Target: DNA replication protein, from Vagococcus (possibly one domain of it): MARVLSVIESSVLNLVPQGMDNRRNLKEIASLIDLDMRSIQEIINRLISYGVPICAFRGNNQSGVYIPTNQEELRLGTRAVKSQIKEMMIRVDRVEKADLINWKSAVVTTKQSELEV
Binder, starting design, 72 residues: DDDDEDYRRDMMRRFMRIMDDLFPDFRAFRARLAAGGDDGDGSDEEFDRFLDRLRDEHPEFFREFENFLMFN

Predicted complex (target, then binder):
């Protein structure tokens, strides 16, 4: 049986664009509906739990949410998120394993005046 | 800003601690990633299995972490 969305859920869904390249920042959605960021996040979570395929993409220039229009956009959205998690886990592991006493002996700094252009 | 960066650090610390405590094989997975064993599709599938286990065993934290990834 199809779920009947509330007025606010419908309004948020209508503001999530289709297509990764059209992705929209959550702050923009929150501003357009005049709700705080946590409220928008909760509504999006409910939409996802209903089966709406909302993805996020964090790019160098623009992060945002979208509804994928094909399997590649779905794969890229989920892959980008997993890649970010893996990078963060690697960074944490390397810092935790760092030699706080002797790390300086493992690197040689380069000053601007010593660079050969 | 500072509040956002603190939130990101705290969430990752909590995620790592919970996963390490719940899943002994998660430490081995992290070690392989840090050693340059990220092969993309294979490690994505292995990570998905860990996330599924987290959802089953710690659903409220899984939702918080999923929100963190989606919105930050």
């Amino acid at each position: 049986m199809a779920r009947v969305l509330s007025v606010i859920e419908s309004s948020v869904l209508n503001l999530v664009p289709q297509g990764m390249d059209n992705r929209r920042n959550l702050k923009e959605i929150a501003s357009l509906i005049d709700l705080d960021m946590r409220s928008i996040q909760e509504i999006i979570n409910r939409l996802i739990s209903y089966g709406v395929p909302i993805c996020a993409f964090r790019g160098n220039n623009q992060s945002g949410v979208y509804i994928p229009t094909n399997q590649e956009e779905l794969r890229l959205g989920t892959r980008a998120v997993k890649s970010q998690i893996k990078e963060m886990m690697i960074r944490v592991d390397r810092v935790e394993k760092a030699d706080l006493i002797n790390w300086k002996s493992a690197v040689v700094t380069t000053k601007q005046s010593e660079l050969e252009v | 800003d500072d509040d956002d960066e603190d939130y990101r650090r705290d969430m990752m610390r909590r995620f790592m601690r919970i996963m390490d405590d719940l899943f002994p094989d998660f430490r081995a997975f992290r070690a392989r990633l840090a050693a340059g064993g990220d092969d993309g599709d294979g490690s994505d599938e292995e990570f998905d299995r860990f996330l599924d286990r987290l959802r089953d065993e710690h659903p409220e934290f899984f939702r918080e972490f999923e929100n963190f990834l989606m919105f930050n």

Everything below, structures and effects alike, is the output of a structure prediction model; nobody has measured binding.

## Asp3, near the start of helix 1

What happens if one acidic residue near the binder's N-terminus loses its charge, through p.Asp3Ser? Predicted binding is unchanged, so the template stays as it is. Neither version settles into a pose the model trusts, so no contact can be read for Asp3 or Ser3. The contacts can't explain this result.

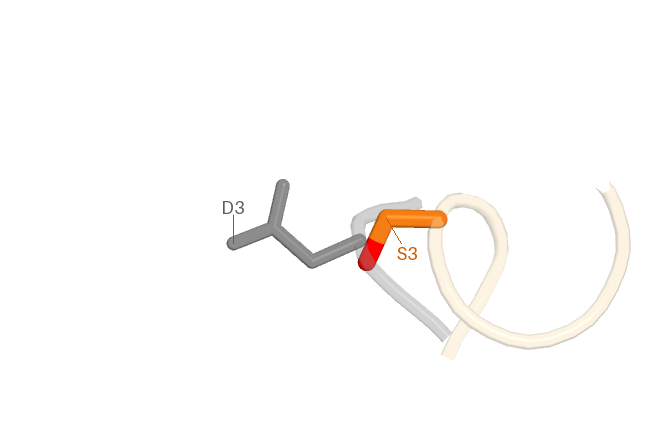
Close-up of p.Asp3Ser, old side chain gray and new one orange, with no target residue (blue) close enough to be drawn. Here and below, any dashes link polar atoms that lie close in one sampled model; some don't hold up in repeat predictions, and the text doesn't count them.

## Arg8 and Asn67, on helices 1 and 4

Now two mutations arrive together: p.Arg8Met + p.Asn67Thr. Does swapping a charged side chain for an oily one, and an amide for a small hydroxyl, help? The pair is predicted to bind better, and both mutations enter the template. Thr67 now rests against the target's Gln41 and Asn45 and hydrogen-bonds to Asn45, while Met8 has no steady contact. A small polar side chain plausibly suits that polar pair, but the old pose is too uncertain for comparison, and the step cannot divide the credit.

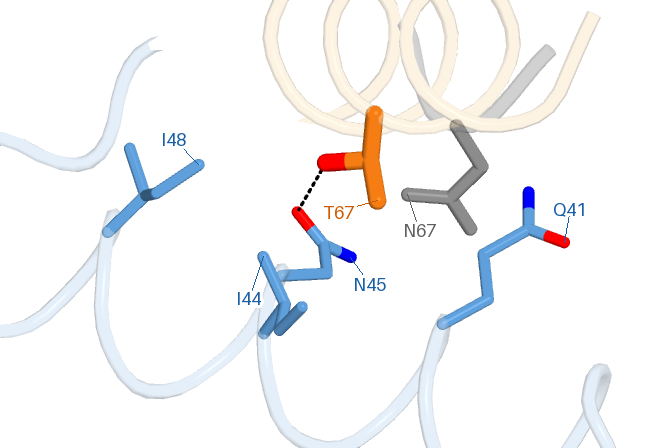
Close-up of p.Asn67Thr, with the target's Gln41, Ile44, Asn45 and Ile48.

## Ser43, in a loop

Would a negative charge in the loop before helix 3 draw in a positively charged target? With p.Ser43Asp, the predicted affinity holds level, and the template keeps Ser43. Serine hydrogen-bonds to the target's Lys86; Asp43 makes no steady contact at all. Opposite charges attract, but here the new one finds no lasting partner, and the lost hydrogen bond seems to matter little.

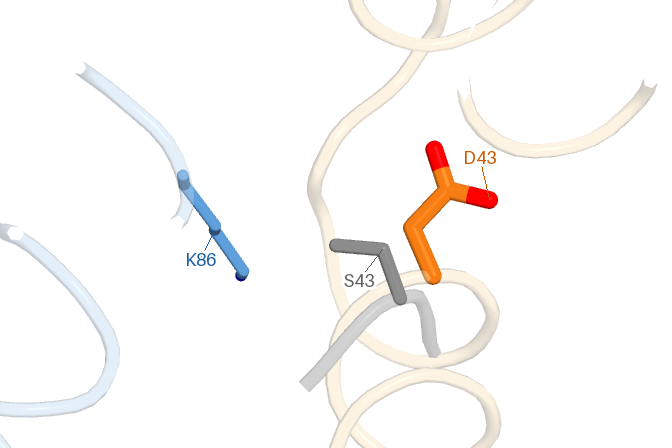
Close-up of p.Ser43Asp, with the target's Lys86.

## Asp38, in the loop after helix 2

What if a loop charge is removed instead, by p.Asp38Asn? The calculation sees no real difference, and Asp38 stays. Asp38 forms a salt bridge with the target's Lys86, and neutral Asn38 only grazes that lysine. Elsewhere the binder's Phe29 and Phe50 gain contact with Met89 and Ala34 with Ile90, while Leu33 loses Ile90 and Asp48 loses Lys82. Perhaps these shifts offset the lost charge pair.

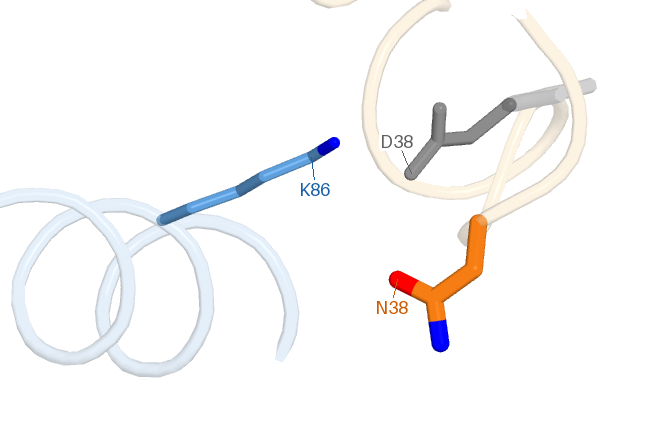
Close-up of p.Asp38Asn, the old binder laid onto the new pose, with the target's Lys86.

## Arg63, on helix 4

Does a long, charged side chain earn its place here, or would a short one do, as in p.Arg63Thr? The mutation is favored by the calculation, and Thr63 joins the template. Arg63 lies against the target's Asn45, Ile48 and Ser49. Thr63 keeps the last two, and the backbone of neighboring Glu64 picks up a hydrogen bond to Asn45. A likely reason is that this uncharged patch offers arginine's charge no partner, so a smaller side chain fits it better.

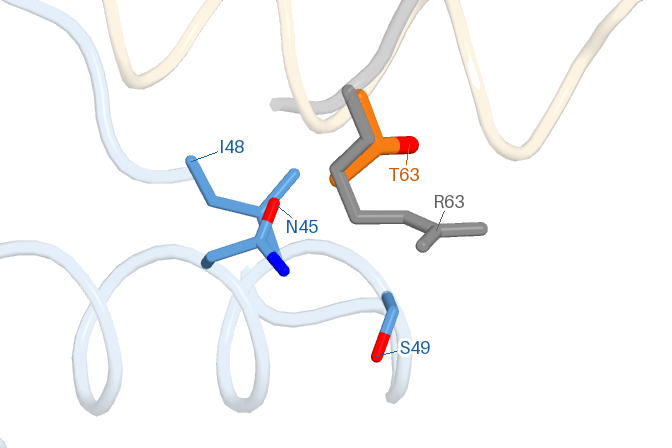
Close-up of p.Arg63Thr, with the target's Asn45, Ile48 and Ser49.

## Leu33, on helix 2

How much can one carbon matter? In p.Leu33Val the side chain stays oily but gets shorter. The mutant is predicted to bind more weakly, and Leu33 remains. Leucine touches the target's Lys86 and Ile90; valine holds only Ile90. The smaller side chain probably covers too little of the surface in this template.

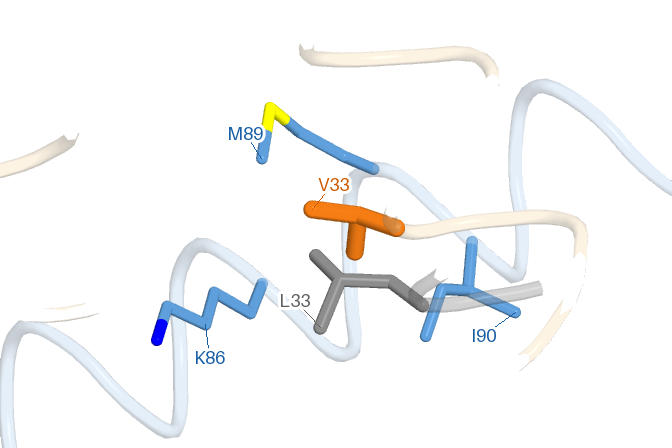
Close-up of p.Leu33Val, with the target's Lys86, Met89 and Ile90.

## Arg9 and Glu66, on helices 1 and 4

Can two charged residues give way to oily ones at once, as in p.Arg9Leu + p.Glu66Met? Predicted affinity falls, and neither mutation is kept. Yet Met66 gains contact with the target's Val81 and Ile85, where Glu66 merely brushes Ile48. Residue 9 has no steady contact before or after.

The rest of the interface shifts. Leu69 reaches Val81 and the backbone of Ala34 hydrogen-bonds to Arg94, but Phe15 loses Met89, Phe68 loses Met88 and Asp48 loses Lys82. Those losses may outweigh the gains, though the step can't say which mutation is responsible.

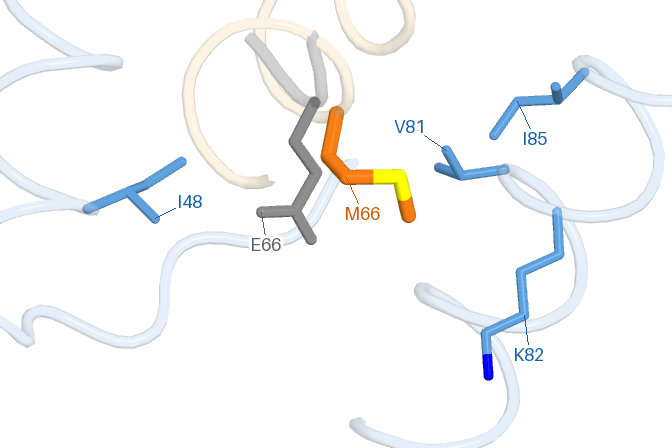
Close-up of p.Glu66Met, with the target's Ile48, Val81, Lys82 and Ile85.

## Arg9 and Ala34, on helices 1 and 2

The same change at position 9 returns with a different partner: p.Arg9Leu + p.Ala34Leu. Does the company matter? This pair is predicted to bind more tightly, and both mutations are carried forward. Leu9 now meets the target's Val92 and Val95, and Leu34 adds Met89 and Ile90 to the Asp93 contact that Ala34 already has.

There are costs: Asp4 loses a salt bridge with Arg38, Met16 loses Met89 and Leu33 loses Ile90. The extra oily surface plausibly pays for them, but the two leucines come as a pair and share the credit.

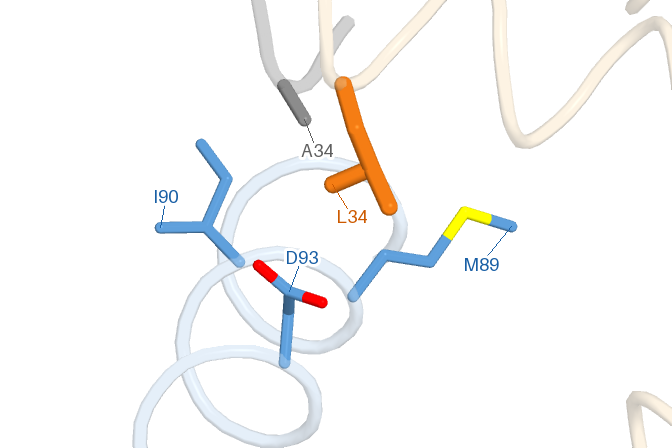
Close-up of p.Ala34Leu, with the target's Met89, Ile90 and Asp93.

## Leu69, on helix 4

What does a leucine near the binder's C-terminus contribute? p.Leu69Ala trims it to a stub. Predicted affinity falls sharply, and Leu69 stays. Leucine lies on the target's Gln84 and Ile85, and its backbone hydrogen-bonds to Arg58; alanine keeps only Gln84. Helix 1 is affected too: Leu9 loses Val92 and Val95, and Met12 loses Met89, while Asp4 and Tyr7 gain contacts with Arg38, and Tyr7 with Gln41. Loss of oily bulk is the likely root.

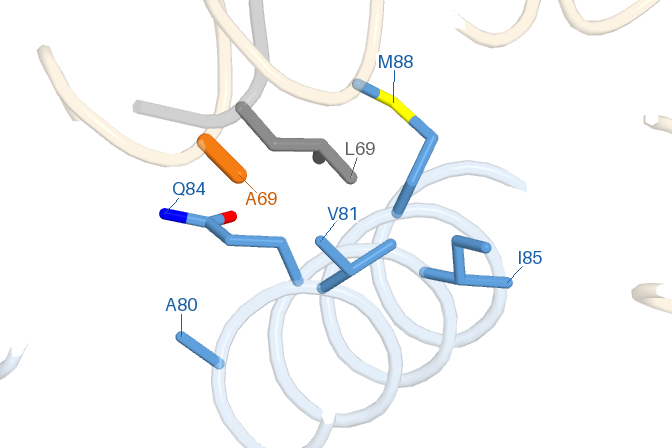
Close-up of p.Leu69Ala, with the target's Ala80, Val81, Gln84, Ile85 and Met88.

## Asp4, on helix 1

If the charge is kept but the side chain grows by one carbon, as in p.Asp4Glu, does anything change? Predicted binding is about the same, and Asp4 stays. Neither residue holds a steady target contact in this comparison, which fits the lack of effect.

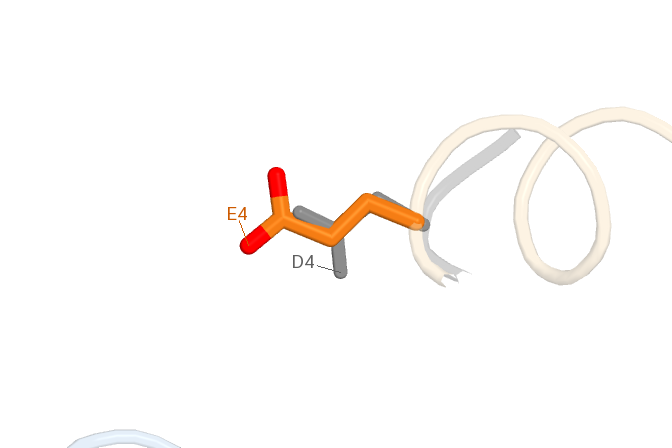
Close-up of p.Asp4Glu, with no target residue close enough to be drawn.

## Asn72, the last residue

Can the very last residue of the chain matter? p.Asn72Ser replaces an amide with a smaller hydroxyl. The calculation favors it, and Ser72 enters the template. Asn72 has only loose contact with the target's Arg58, Gln84, Met88 and Arg91. With serine, the backbone at 72 hydrogen-bonds to Arg58. The smaller side chain may let the chain end settle closer.

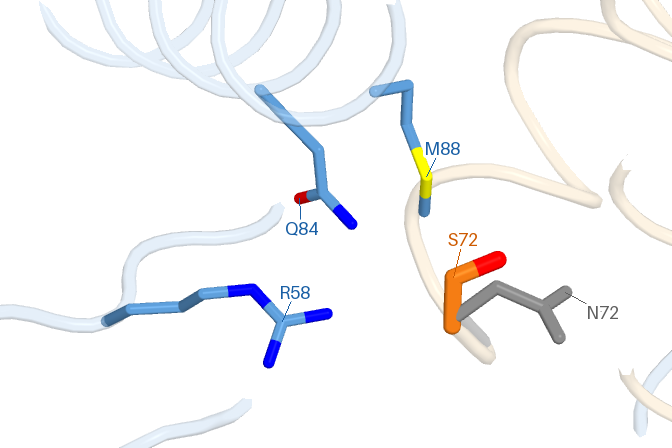
Close-up of p.Asn72Ser, with the target's Arg58, Gln84 and Met88.

## Leu69 once more

The template has a new chain end, so does p.Leu69Ala look any different now? It is again predicted to bind far worse, and is dropped. Leucine touches Gln84 and Ile85 while its backbone hydrogen-bonds to Arg58 and Gln84; alanine retains only the contact with Gln84. Leu9 again loses both valines and Leu51 loses Ile85, though Arg30 gains a salt bridge with Asp93. The same inference holds: this spot needs bulk.

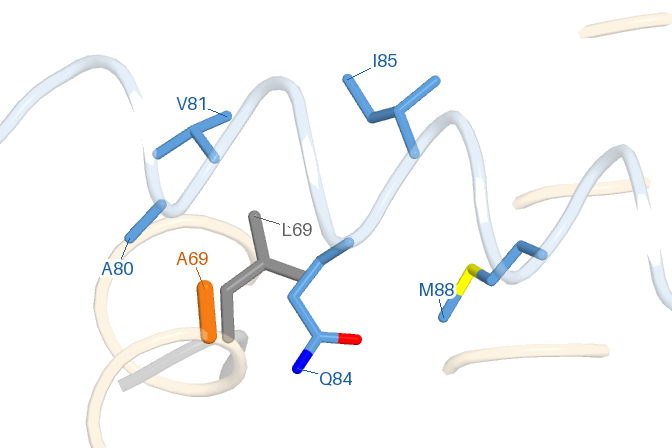
Close-up of p.Leu69Ala in the newer template, with the target's Ala80, Val81, Gln84, Ile85 and Met88.

## Asp3 and Phe71, on helices 1 and 4

What if the serine at position 3 returns, this time beside a lost aromatic ring: p.Asp3Ser + p.Phe71Leu? Predicted binding is greatly reduced, and the template is untouched. Phe71 sits among the target's Leu26, Met37, Ile40, Gln41 and Ile44, whereas Asp3 has no steady contact. The double mutant has no pose reliable enough to read. Suspicion falls on the missing ring, but the pair alone cannot prove it.

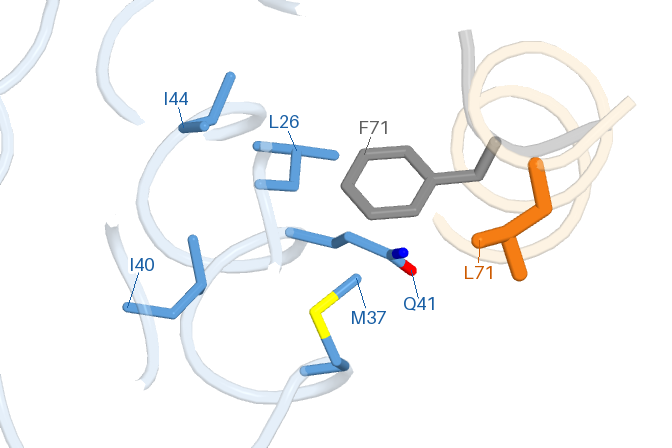
Close-up of p.Phe71Leu, with the target's Leu26, Met37, Ile40, Gln41 and Ile44.

## Met8 and Phe26, on helices 1 and 2

Suppose an aromatic ring is added in one place and removed in another: p.Met8Phe + p.Phe26Leu. Do they balance? The pair is strongly disfavored by the calculation, and neither is kept. Met8 rests on the target's Met88 and Arg91, and Phe26 lightly touches Met89; their replacements hold nothing steadily. Leu9 and Met12 lose contacts as well, while Phe47 and Phe65 gain some. Rigid phenylalanine may fit less well than flexible methionine at position 8, but the two effects remain entangled.

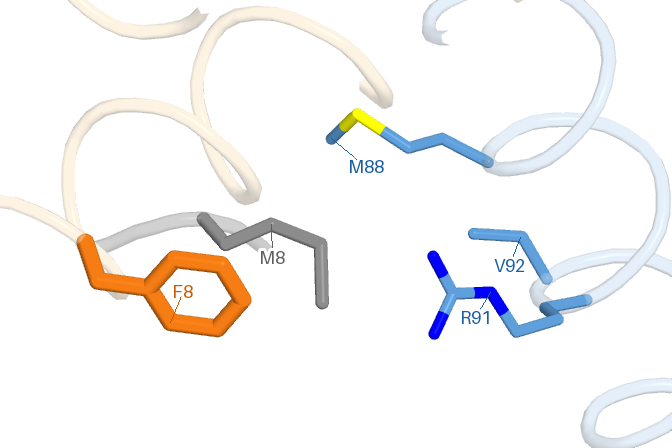
Close-up of p.Met8Phe, with the target's Met88, Arg91 and Val92.

## Phe47 and Phe71, on helices 3 and 4

Here p.Phe47Tyr adds a hydroxyl to one ring and p.Phe71Ala deletes another. What survives? Very little: the double mutant is predicted to bind far more weakly, and the template stands. Phe47 covers the target's Lys82, Ile85 and Lys86, and Phe71 fills its oily site, but the mutant's pose is too uncertain to show what replaces them. Losing the whole ring at 71 is the more drastic change, so the effect of Tyr47 stays unknown.

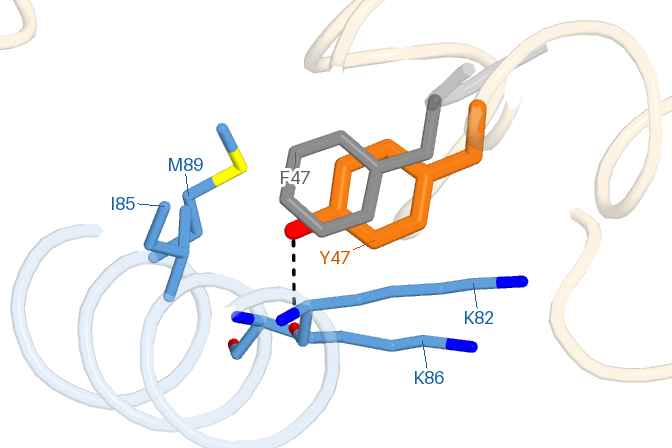
Close-up of p.Phe47Tyr, with the target's Lys82, Ile85, Lys86 and Met89.

## Leu33 revisited

p.Leu33Val lowers predicted affinity in an earlier template. Must it do so again, now that Leu9, Leu34 and Ser72 are present? No: predicted affinity rises, and Val33 enters the template. This time leucine and valine touch the same target residues, Lys86 and Met89, and Phe26 gains Met89. With bulkier Leu34 next door, a slimmer residue 33 may be easier to accommodate.

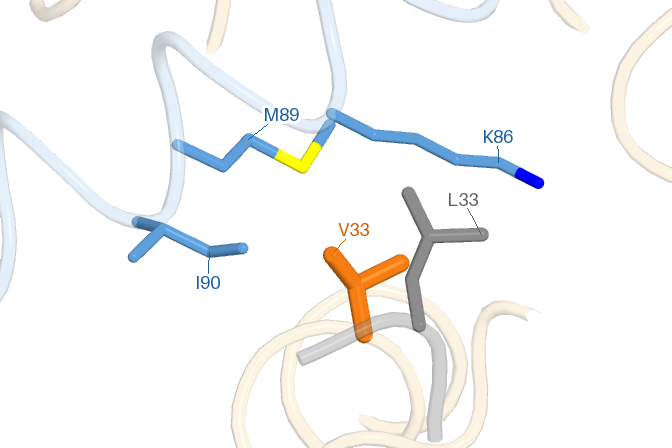
Close-up of p.Leu33Val in the newer template, with the target's Lys86, Met89 and Ile90.

## Residue 72, reversed

Does the chain end still prefer serine if asparagine is put back, by p.Ser72Asn? The reversal is predicted to bind worse, and Ser72 stays. The backbone hydrogen bond to the target's Arg58 disappears, leaving faint contact with Arg58, Met88 and Arg91. This mirrors the earlier swap, and again the larger side chain seems to sit less well.

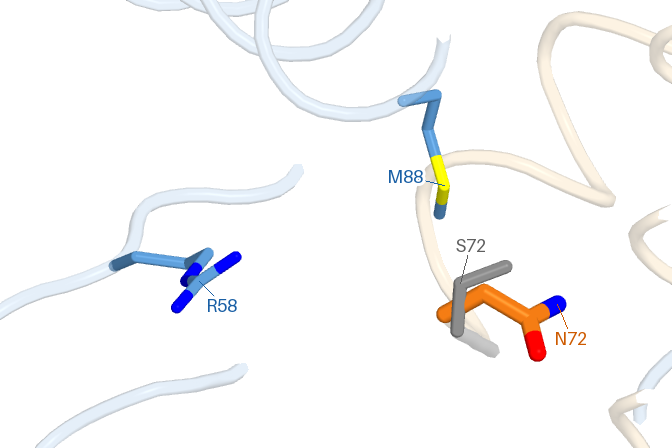
Close-up of p.Ser72Asn, with the target's Arg58 and Met88.

## Phe71 on its own

Is the ring at 71 really so important? p.Phe71Leu, now without a partner, gives a direct test. Predicted affinity drops steeply, and Phe71 remains. Leu71 still reaches the target's Leu26, Met37 and Gln41 but loses Ile40 and Ile44. Thr63 also loses Ser49, while Met70 gains Val65. Leucine is oily too, so the likely shortfall is the size and breadth of the aromatic ring.

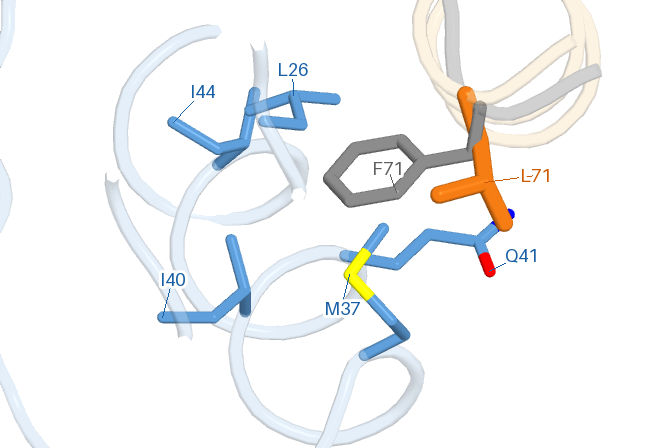
Close-up of p.Phe71Leu alone, with the target's Leu26, Met37, Ile40, Gln41 and Ile44.

## What this target wants

The best design is the template that gained Val33. It carries Met8, Leu9, Val33, Leu34, Thr63, Thr67 and Ser72, and is predicted to bind far better than the start.

Final design: DDDDEDYMLDMMRRFMRIMDDLFPDFRAFRARVLAGGDDGDGSDEEFDRFLDRLRDEHPEFFTEFETFLMFS

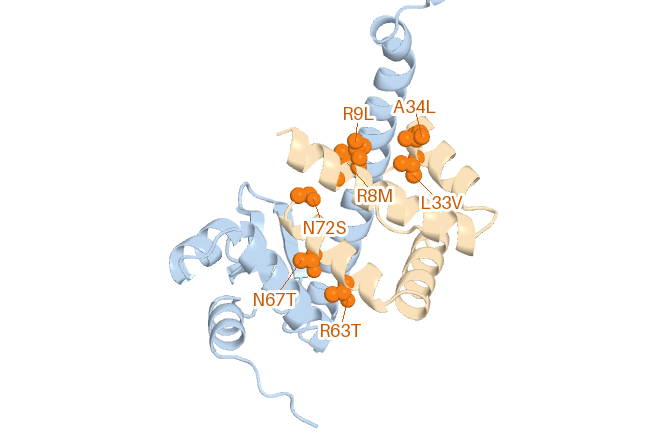
The whole final complex, target pale blue and binder pale orange, with the side chains that differ from the start as orange spheres.

So what do the predictions favor? First, oily bulk on helix 4. Position 71 wants phenylalanine among Leu26, Met37, Ile40 and Ile44; leucine alone costs a great deal. Position 69 wants leucine against Gln84 and Ile85, and alanine fails there twice.

Second, small side chains where helix 4 meets Asn45, Ile48 and Ser49. Threonine beats arginine at 63, and threonine at 67 hydrogen-bonds to Asn45, though it is tested only alongside Met8. At 72, serine beats asparagine in both directions.

Third, oily side chains along the target's Met88 to Val95 stretch: Met8, Leu9, Met12 and Leu34. Leu9 and Leu34 succeed together, so their separate worth is open. At 33, valine is favored only in the later template, a reminder to retest a mutation when its surroundings change. Phe47 covers Lys82, Ile85 and Lys86, but its replacement is never tested alone.

Charge plays a quieter part. The final model pairs Asp38 with Lys86, Asp48 with Lys82, Asp4 with Arg38 and Arg13 with Glu96. Yet neutralizing Asp38 changes little, and adding an acid at 43 brings no gain.

What should a designer avoid? Above all, shrinking residues 69 or 71. Be wary, too, of a long charged side chain at 63, and of joining Met66 to Leu9 or Phe8 to Leu26, pairs that the predictions disfavor without showing which member is to blame.